A nanobody against a bacterial YlxR family protein

The starting design is a nanobody of 115 residues that meets its target, a bacterial YlxR family protein, mostly through its CDR2 loop. All structures and outcomes here come from computation, with no assay behind them.

The target: MKGHIPERTCVGCRRKAPKGQFVRVARAPGGGVSIDPTGRSPGRGAYVCPREGCVRQARKRRALSRALRVEVDEGFYDELLRYVLRLRGPQD

The starting nanobody: QVQLQESGGGLVQAGGSLRLSCAVSGITASEYWMYWYRQAPGKQRELVAIIGFFDYTNYADSAKGRFTISRDNTKNTVYLQMDNLKPEDTAVYYCNARDSDGEYWGQGTQVTVSS

Predicted complex (target, then binder):
Amino acid sequence: MKGHIPERTCVGCRRKAPKGQFVRVARAPGGGVSIDPTGRSPGRGAYVCPREGCVRQARKRRALSRALRVEVDEGFYDELLRYVLRLRGPQD
Amino acid sequence: QVQLQESGGGLVQAGGSLRLSCAVSGITASEYWMYWYRQAPGKQRELVAIIGFFDYTNYADSAKGRFTISRDNTKNTVYLQMDNLKPEDTAVYYCNARDSDGEYWGQGTQVTVSS
Repeated sequence: MKGHIPERTCVGCRRKAPKGQFVRVARAPGGGVSIDPTGRSPGRGAYVCPREGCVRQARKRRALSRALRVEVDEGFYDELLRYVLRLRGPQD
Repeated sequence: QVQLQESGGGLVQAGGSLRLSCAVSGITASEYWMYWYRQAPGKQRELVAIIGFFDYTNYADSAKGRFTISRDNTKNTVYLQMDNLKPEDTAVYYCNARDSDGEYWGQGTQVTVSS
């Protein structure tokens, strides 16, 4: 598959890009939702830009719950927000 | 040398409790997503519990309400408190650490729950 890299869509801003540009959130086969730093965790995945605005928009739209087909609580969005801020700093 | 060493497994009666420990060296446990997995005989390894960078916790459906994951940063150790144990909880329990660069596994600790 030369010249094609799998693309994904940010659940916050809906930008399409190669999947390596996003933070993957994974739902494990038996339940449990986590940030997937390696991108290799098994289960259904959702993708968000590593940017504060995209995380906040995903929270507002309940986008992770829809993408993962499970209720994603406010505590997870707080964890995800702190994670992306750690990666990029506060001047997003 | 990164090392994850589980302990606290053993034989326990149904309805009982155990606390598993995962002693972490070579990395700082609070800088990783930390997981407990288990593998029962004849089954695939399955997620049990998760603790995130900022103490967010999440559980597999089979563990909710009975198991509690926690971390003691002064001891660089992650715990799994297991209450109201059932025979189906019998498995080898593994500690796992992940970040963007890779992951590390412990060697596991056996938990056996008798009826």

Numbering runs sequentially along each chain, without an antibody scheme. The nanobody's F53, F54 and Y56 lie against a target helix around E79, while W33, I50 and N58 meet the target's strand from G32 to I35. Framework residues L47 and D61 reach the target's A28 and G30, and R98 in CDR3 hydrogen-bonds to its S41. Each design mutates the best design so far and is compared with it.

1. Is it true that G52L would leave predicted binding unaffected? G52, in CDR2, only grazes the target's E79. No, predicted binding drops, and the starting design stays. No reliable pose emerges, perhaps because leucine has too little room among its present neighbours.

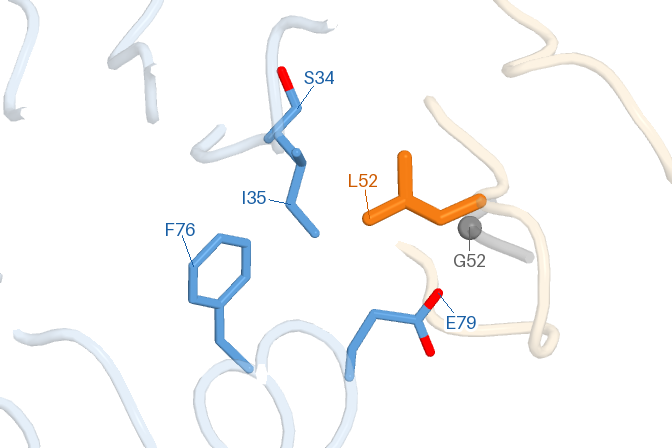
G52L near the target's S34, I35, F76 and E79, with the old side chain gray, the new one orange and target residues blue. Here and below, any dashes link polar atoms that lie close in one sampled model; the text follows the consensus of the predictions, so the two can differ.

2. With Y56F, is the nanobody predicted to be less sticky? Y56 hydrogen-bonds to the target's D73 and rests against G75, F76 and E79. Yes, it is less sticky in the model, and Y56 stays. The complex cannot be placed with confidence. Phenylalanine lacks only the hydroxyl, so the bond to D73 probably matters.

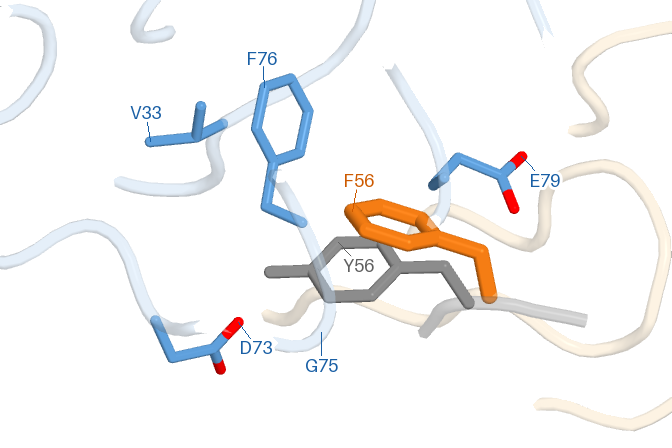
Y56F laid onto the earlier pose, near the target's D73, G75, F76 and E79.

3. Does F53D compromise predicted recognition? F53 leans on the target's Y83, and its backbone hydrogen-bonds to E79. Yes, modelled recognition suffers, so F53 stays. With no convincing pose, the likely explanation is that aspartate gives up nonpolar contact and brings a negative charge close to E79.

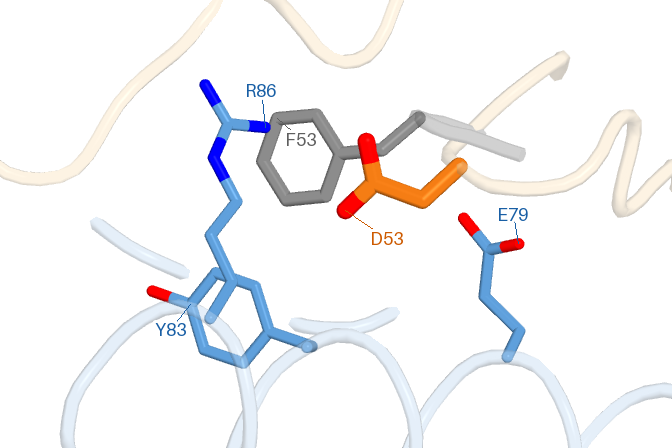
F53D laid onto the earlier pose, near the target's E79, Y83 and R86.

4. Would Y56N+G102I leave predicted binding unchanged? Y56 links the target's D73 to the helix, and G102, in CDR3, brushes the target's T38. No, predicted binding falls, and neither mutation is kept. The pose is uncertain. Asparagine may be too short to replace tyrosine, though G102I could share the blame.

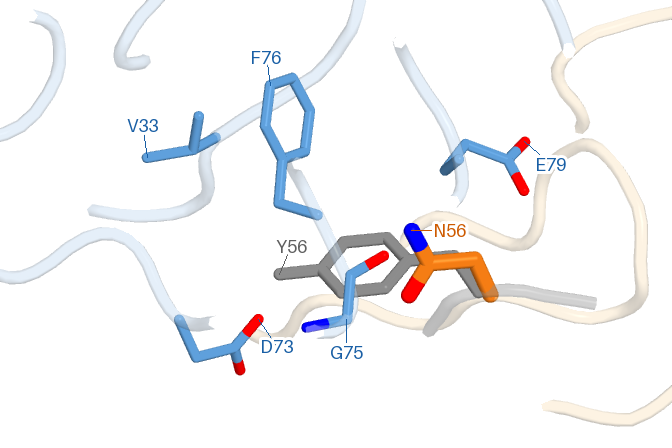
Y56N laid onto the earlier pose, near the target's D73, G75, F76 and E79.

5. Does W33F+G52L make the modelled nanobody less sticky? W33, in CDR1, contacts the target's S34, I35 and E79, which G52 hardly reaches. No, it is predicted to be far stickier, and both mutations carry forward. F33 now meets the target's I35, P37 and Y83, while L52 sits against I35 and E79. The nanobody also gains hydrogen bonds from Y35 to S34 and from Y56's backbone to E79, and R98 reaches T38. Since G52L alone did worse, the smaller ring at 33 plausibly makes room for leucine, although W33F is untested alone.

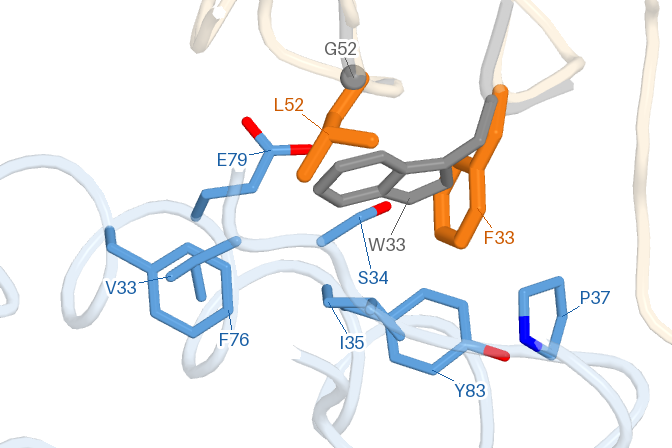
W33F+G52L near the target's S34, I35, P37, F76, E79 and Y83.

6. Does Y35I+F53E impair predicted recognition? The nanobody's Y35 hydrogen-bonds to the target's S34, while F53 holds E79 through its backbone and touches Y83 and R86. Yes, predicted recognition falls sharply, and the pair is dropped. No dependable pose appears. Isoleucine cannot make tyrosine's hydrogen bond, and glutamate puts an acid near E79, so either could be responsible.

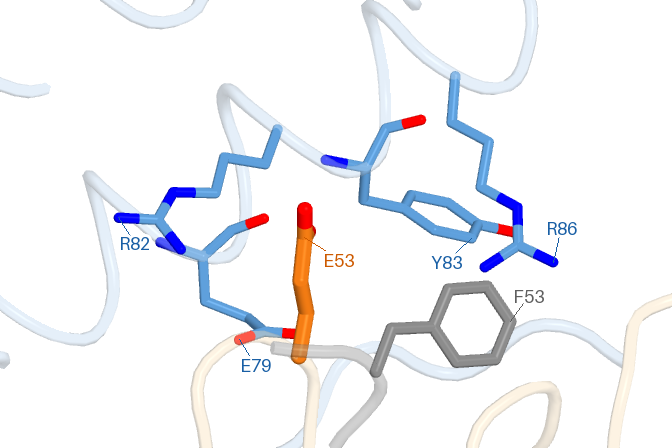
F53E laid onto the earlier pose, near the target's E79, R82, Y83 and R86.

7. Is predicted binding indifferent to S100D? S100, in CDR3, just skims the target's P37. No, predicted binding drops steeply, and serine stays. The aspartate does gain a hydrogen bond to the target's Y83, so the contacts do not explain the loss.

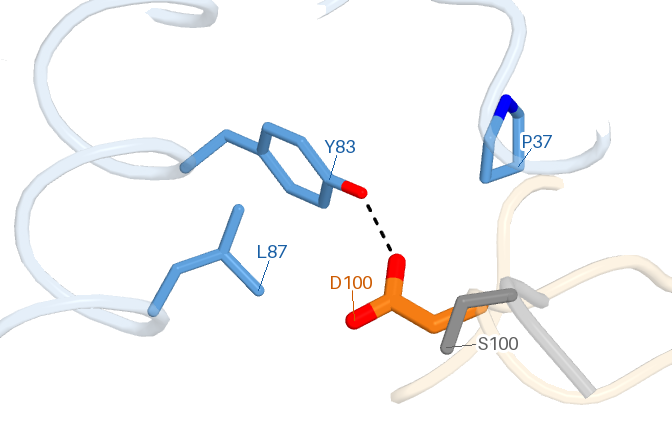
S100D near the target's P37, Y83 and L87.

8. With D55G, does predicted stickiness decline? D55, in CDR2, makes only glancing contact with the target's E79. No, the modelled nanobody becomes stickier, and D55G is kept. Glycine's contact is just as marginal. The gain may come from removing a negative charge near E79, or from letting the loop turn more easily.

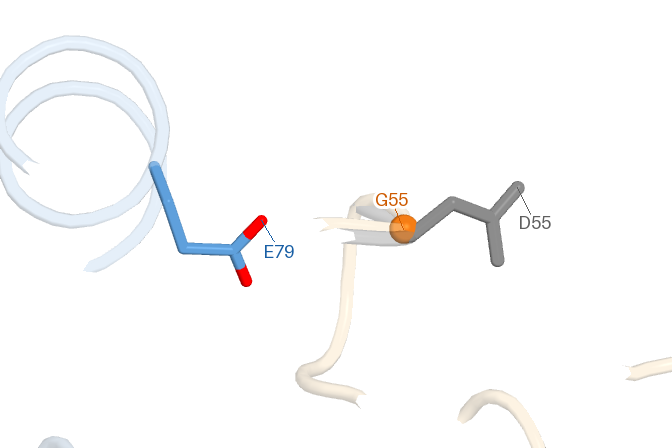
D55G beside the target's E79.

9. With G55 in place, does S100D compromise predicted recognition? S100 now lies at the fringe of the target's P37 and T38. Yes, modelled recognition weakens, and the mutation is set aside. This time aspartate presses against P37. Partly burying a charge there could be costly, but that is a guess.

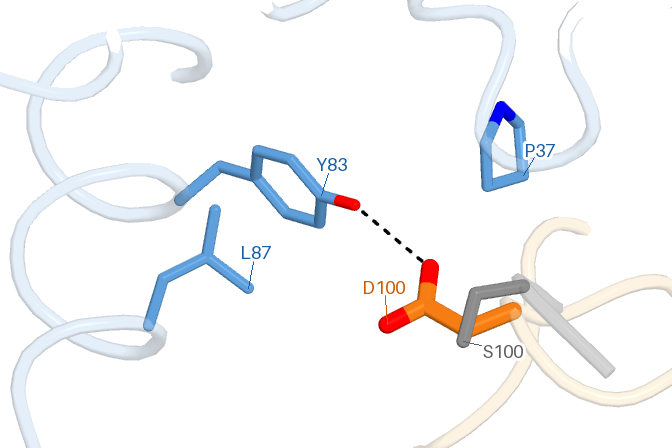
S100D in the G55 design, near the target's P37, Y83 and L87.

10. Is it true that S100W would leave predicted binding as it is? The serine has only its faint contact with the target's P37 and T38. No, predicted binding declines, and S100 remains. Tryptophan hydrogen-bonds to the target's Y83 and reaches L87, to no benefit. Both replacements tried here are larger than serine, so the position may prefer something small.

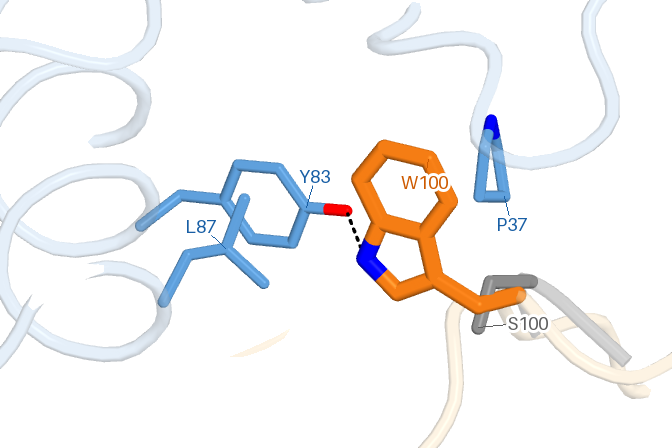
S100W near the target's P37, Y83 and L87.

11. Is the L52R variant expected to be less sticky? L52 nestles against the target's I35 and E79. Yes, it is far less sticky in the model, and leucine stays. No credible pose is found. Arginine might pair with E79 in principle, but a long, charged side chain probably fits badly beside the nonpolar I35.

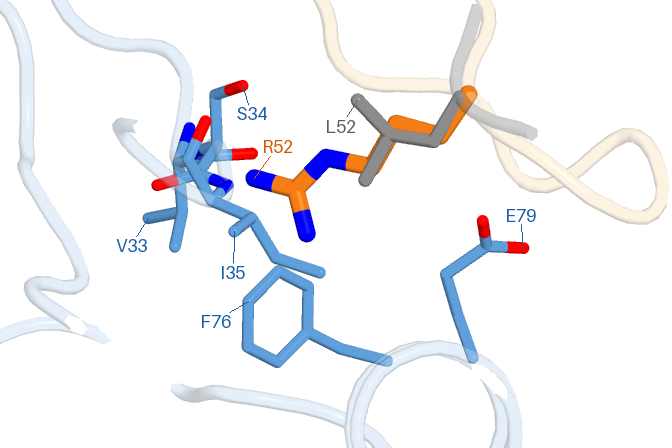
L52R laid onto the earlier pose, near the target's I35, F76 and E79.

12. Does L52N+F53N harm predicted recognition? These neighbours cover the target's I35, E79, Y83 and R86 between them. Yes, predicted recognition is much poorer, and neither is kept. The model settles on no clear pose. Two polar amides probably strip away nonpolar contact, though their separate effects are unknown.

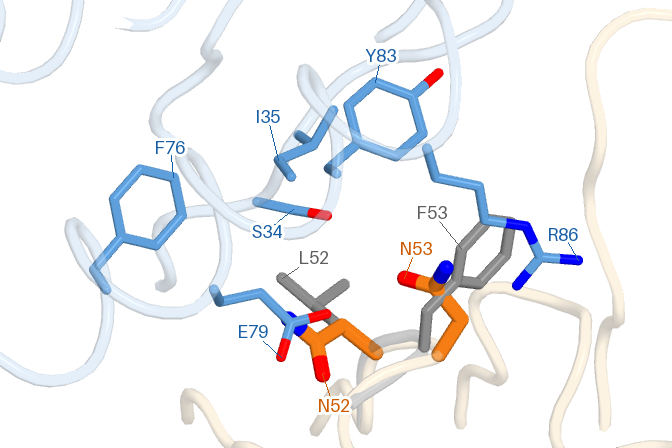
L52N+F53N laid onto the earlier pose, near the target's I35, E79, Y83 and R86.

13. Would N58D leave computed binding untouched? N58 lies against the target's G32 and hydrogen-bonds to the backbone of V33. No, computed binding plunges, so N58 stays. The pose becomes unreliable. Aspartate has nearly the same shape but is charged and lacks the amide's hydrogen-bond donor, which the target's strand may need.

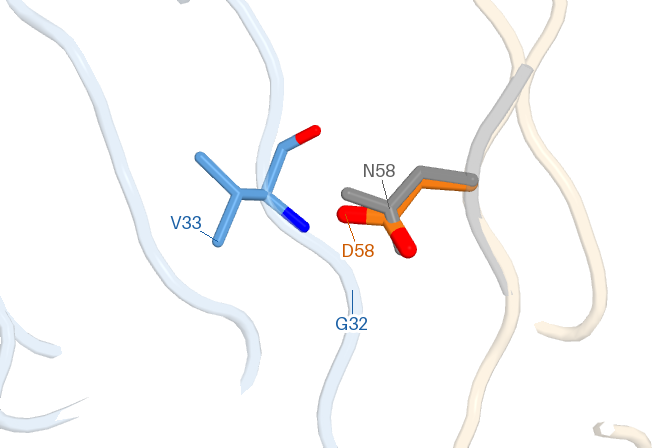
N58D laid onto the earlier pose, near the target's G32 and V33.

14. With E31D, does the nanobody lose predicted stickiness? E31, in CDR1, scarcely reaches the target's R86. No, it is about equally sticky in the model, and E31 stays. Aspartate forms a salt bridge with R86, but such a pair at the rim may gain little over contact with water.

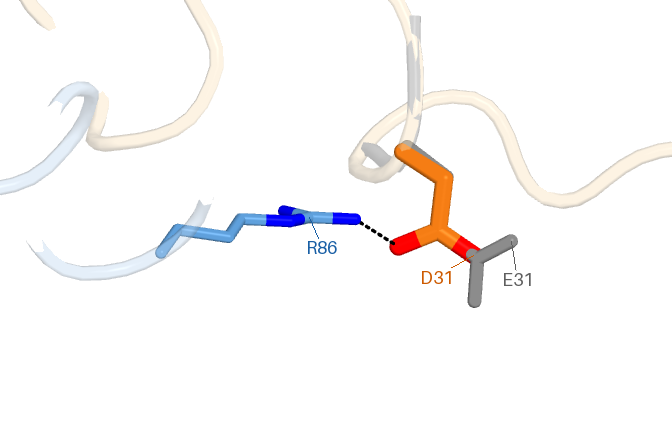
E31D beside the target's R86.

15. Does F53L compromise modelled recognition? F53 touches the target's Y83 and R86, with its backbone bonded to E79. No, predicted recognition improves, and F53L carries forward. Leucine keeps the E79 bond and the Y83 contact while losing R86. The position seems to want a nonpolar side chain without needing a ring, though the contacts do not show why leucine does better.

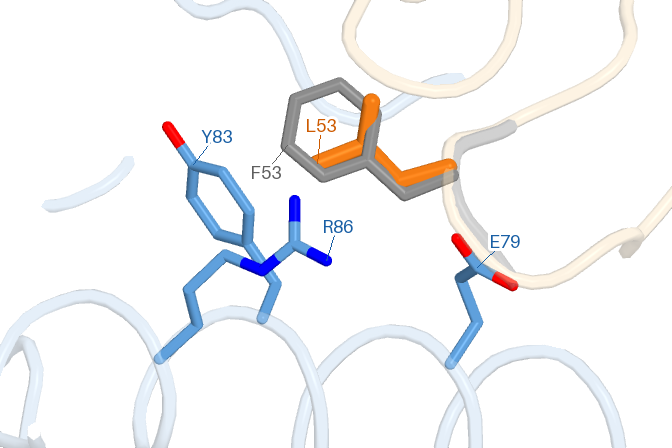
F53L near the target's E79, Y83 and R86.

16. Is it true that F33L+L52F would leave predicted binding unaffected? F33 meets the target's I35, P37 and Y83, and L52 meets I35, F76 and E79. No, predicted binding drops heavily, and the swap is discarded. F52 adds the target's S34, but L33 loses Y83. The nanobody's F54 also loses Y83, and its I50 and Y59 lose G32. Moving the ring probably shifts the whole fit, and neither mutation can be singled out.

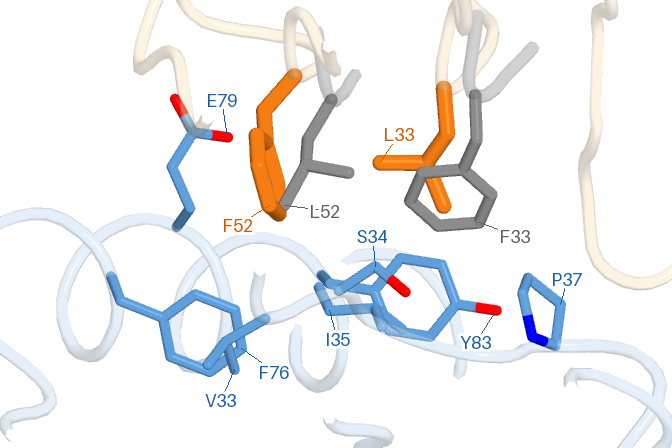
F33L+L52F near the target's S34, I35, P37, F76, E79 and Y83.

The best design overall is design 15, carrying W33F+G52L+F53L+D55G. It has a confidently modelled interface and far better predicted binding than the start.

Its sequence: QVQLQESGGGLVQAGGSLRLSCAVSGITASEYFMYWYRQAPGKQRELVAIILLFGYTNYADSAKGRFTISRDNTKNTVYLQMDNLKPEDTAVYYCNARDSDGEYWGQGTQVTVSS

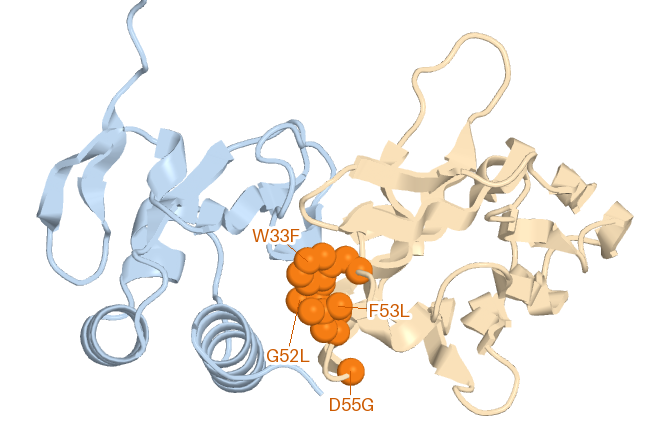
The final complex, with the target pale blue, the nanobody pale orange and the mutated side chains as orange spheres.

So what does this target want? The predictions favor a fitted nonpolar centre, with the nanobody's F33 and L52 together over the target's I35, and leucine at 53 against Y83. Along the helix, the nanobody's F54 covers R82, Y83 and R86, the backbone at 53, 54 and 56 bonds to E79, and glycine suits 55 better than aspartate. Around that centre, the favored design keeps precise polar links: Y56's hydroxyl to D73, N58's amide to the V33 backbone, and Y35 to S34.

The predictions disfavor acids at nanobody positions 53, 55, 58 and 100, arginine at 52, tryptophan at 100, and leucine at 52 while 33 is still tryptophan. Positions 33 and 52 are best chosen as a pair, and an extra hydrogen bond or salt bridge at the edge is no promise of better predicted binding.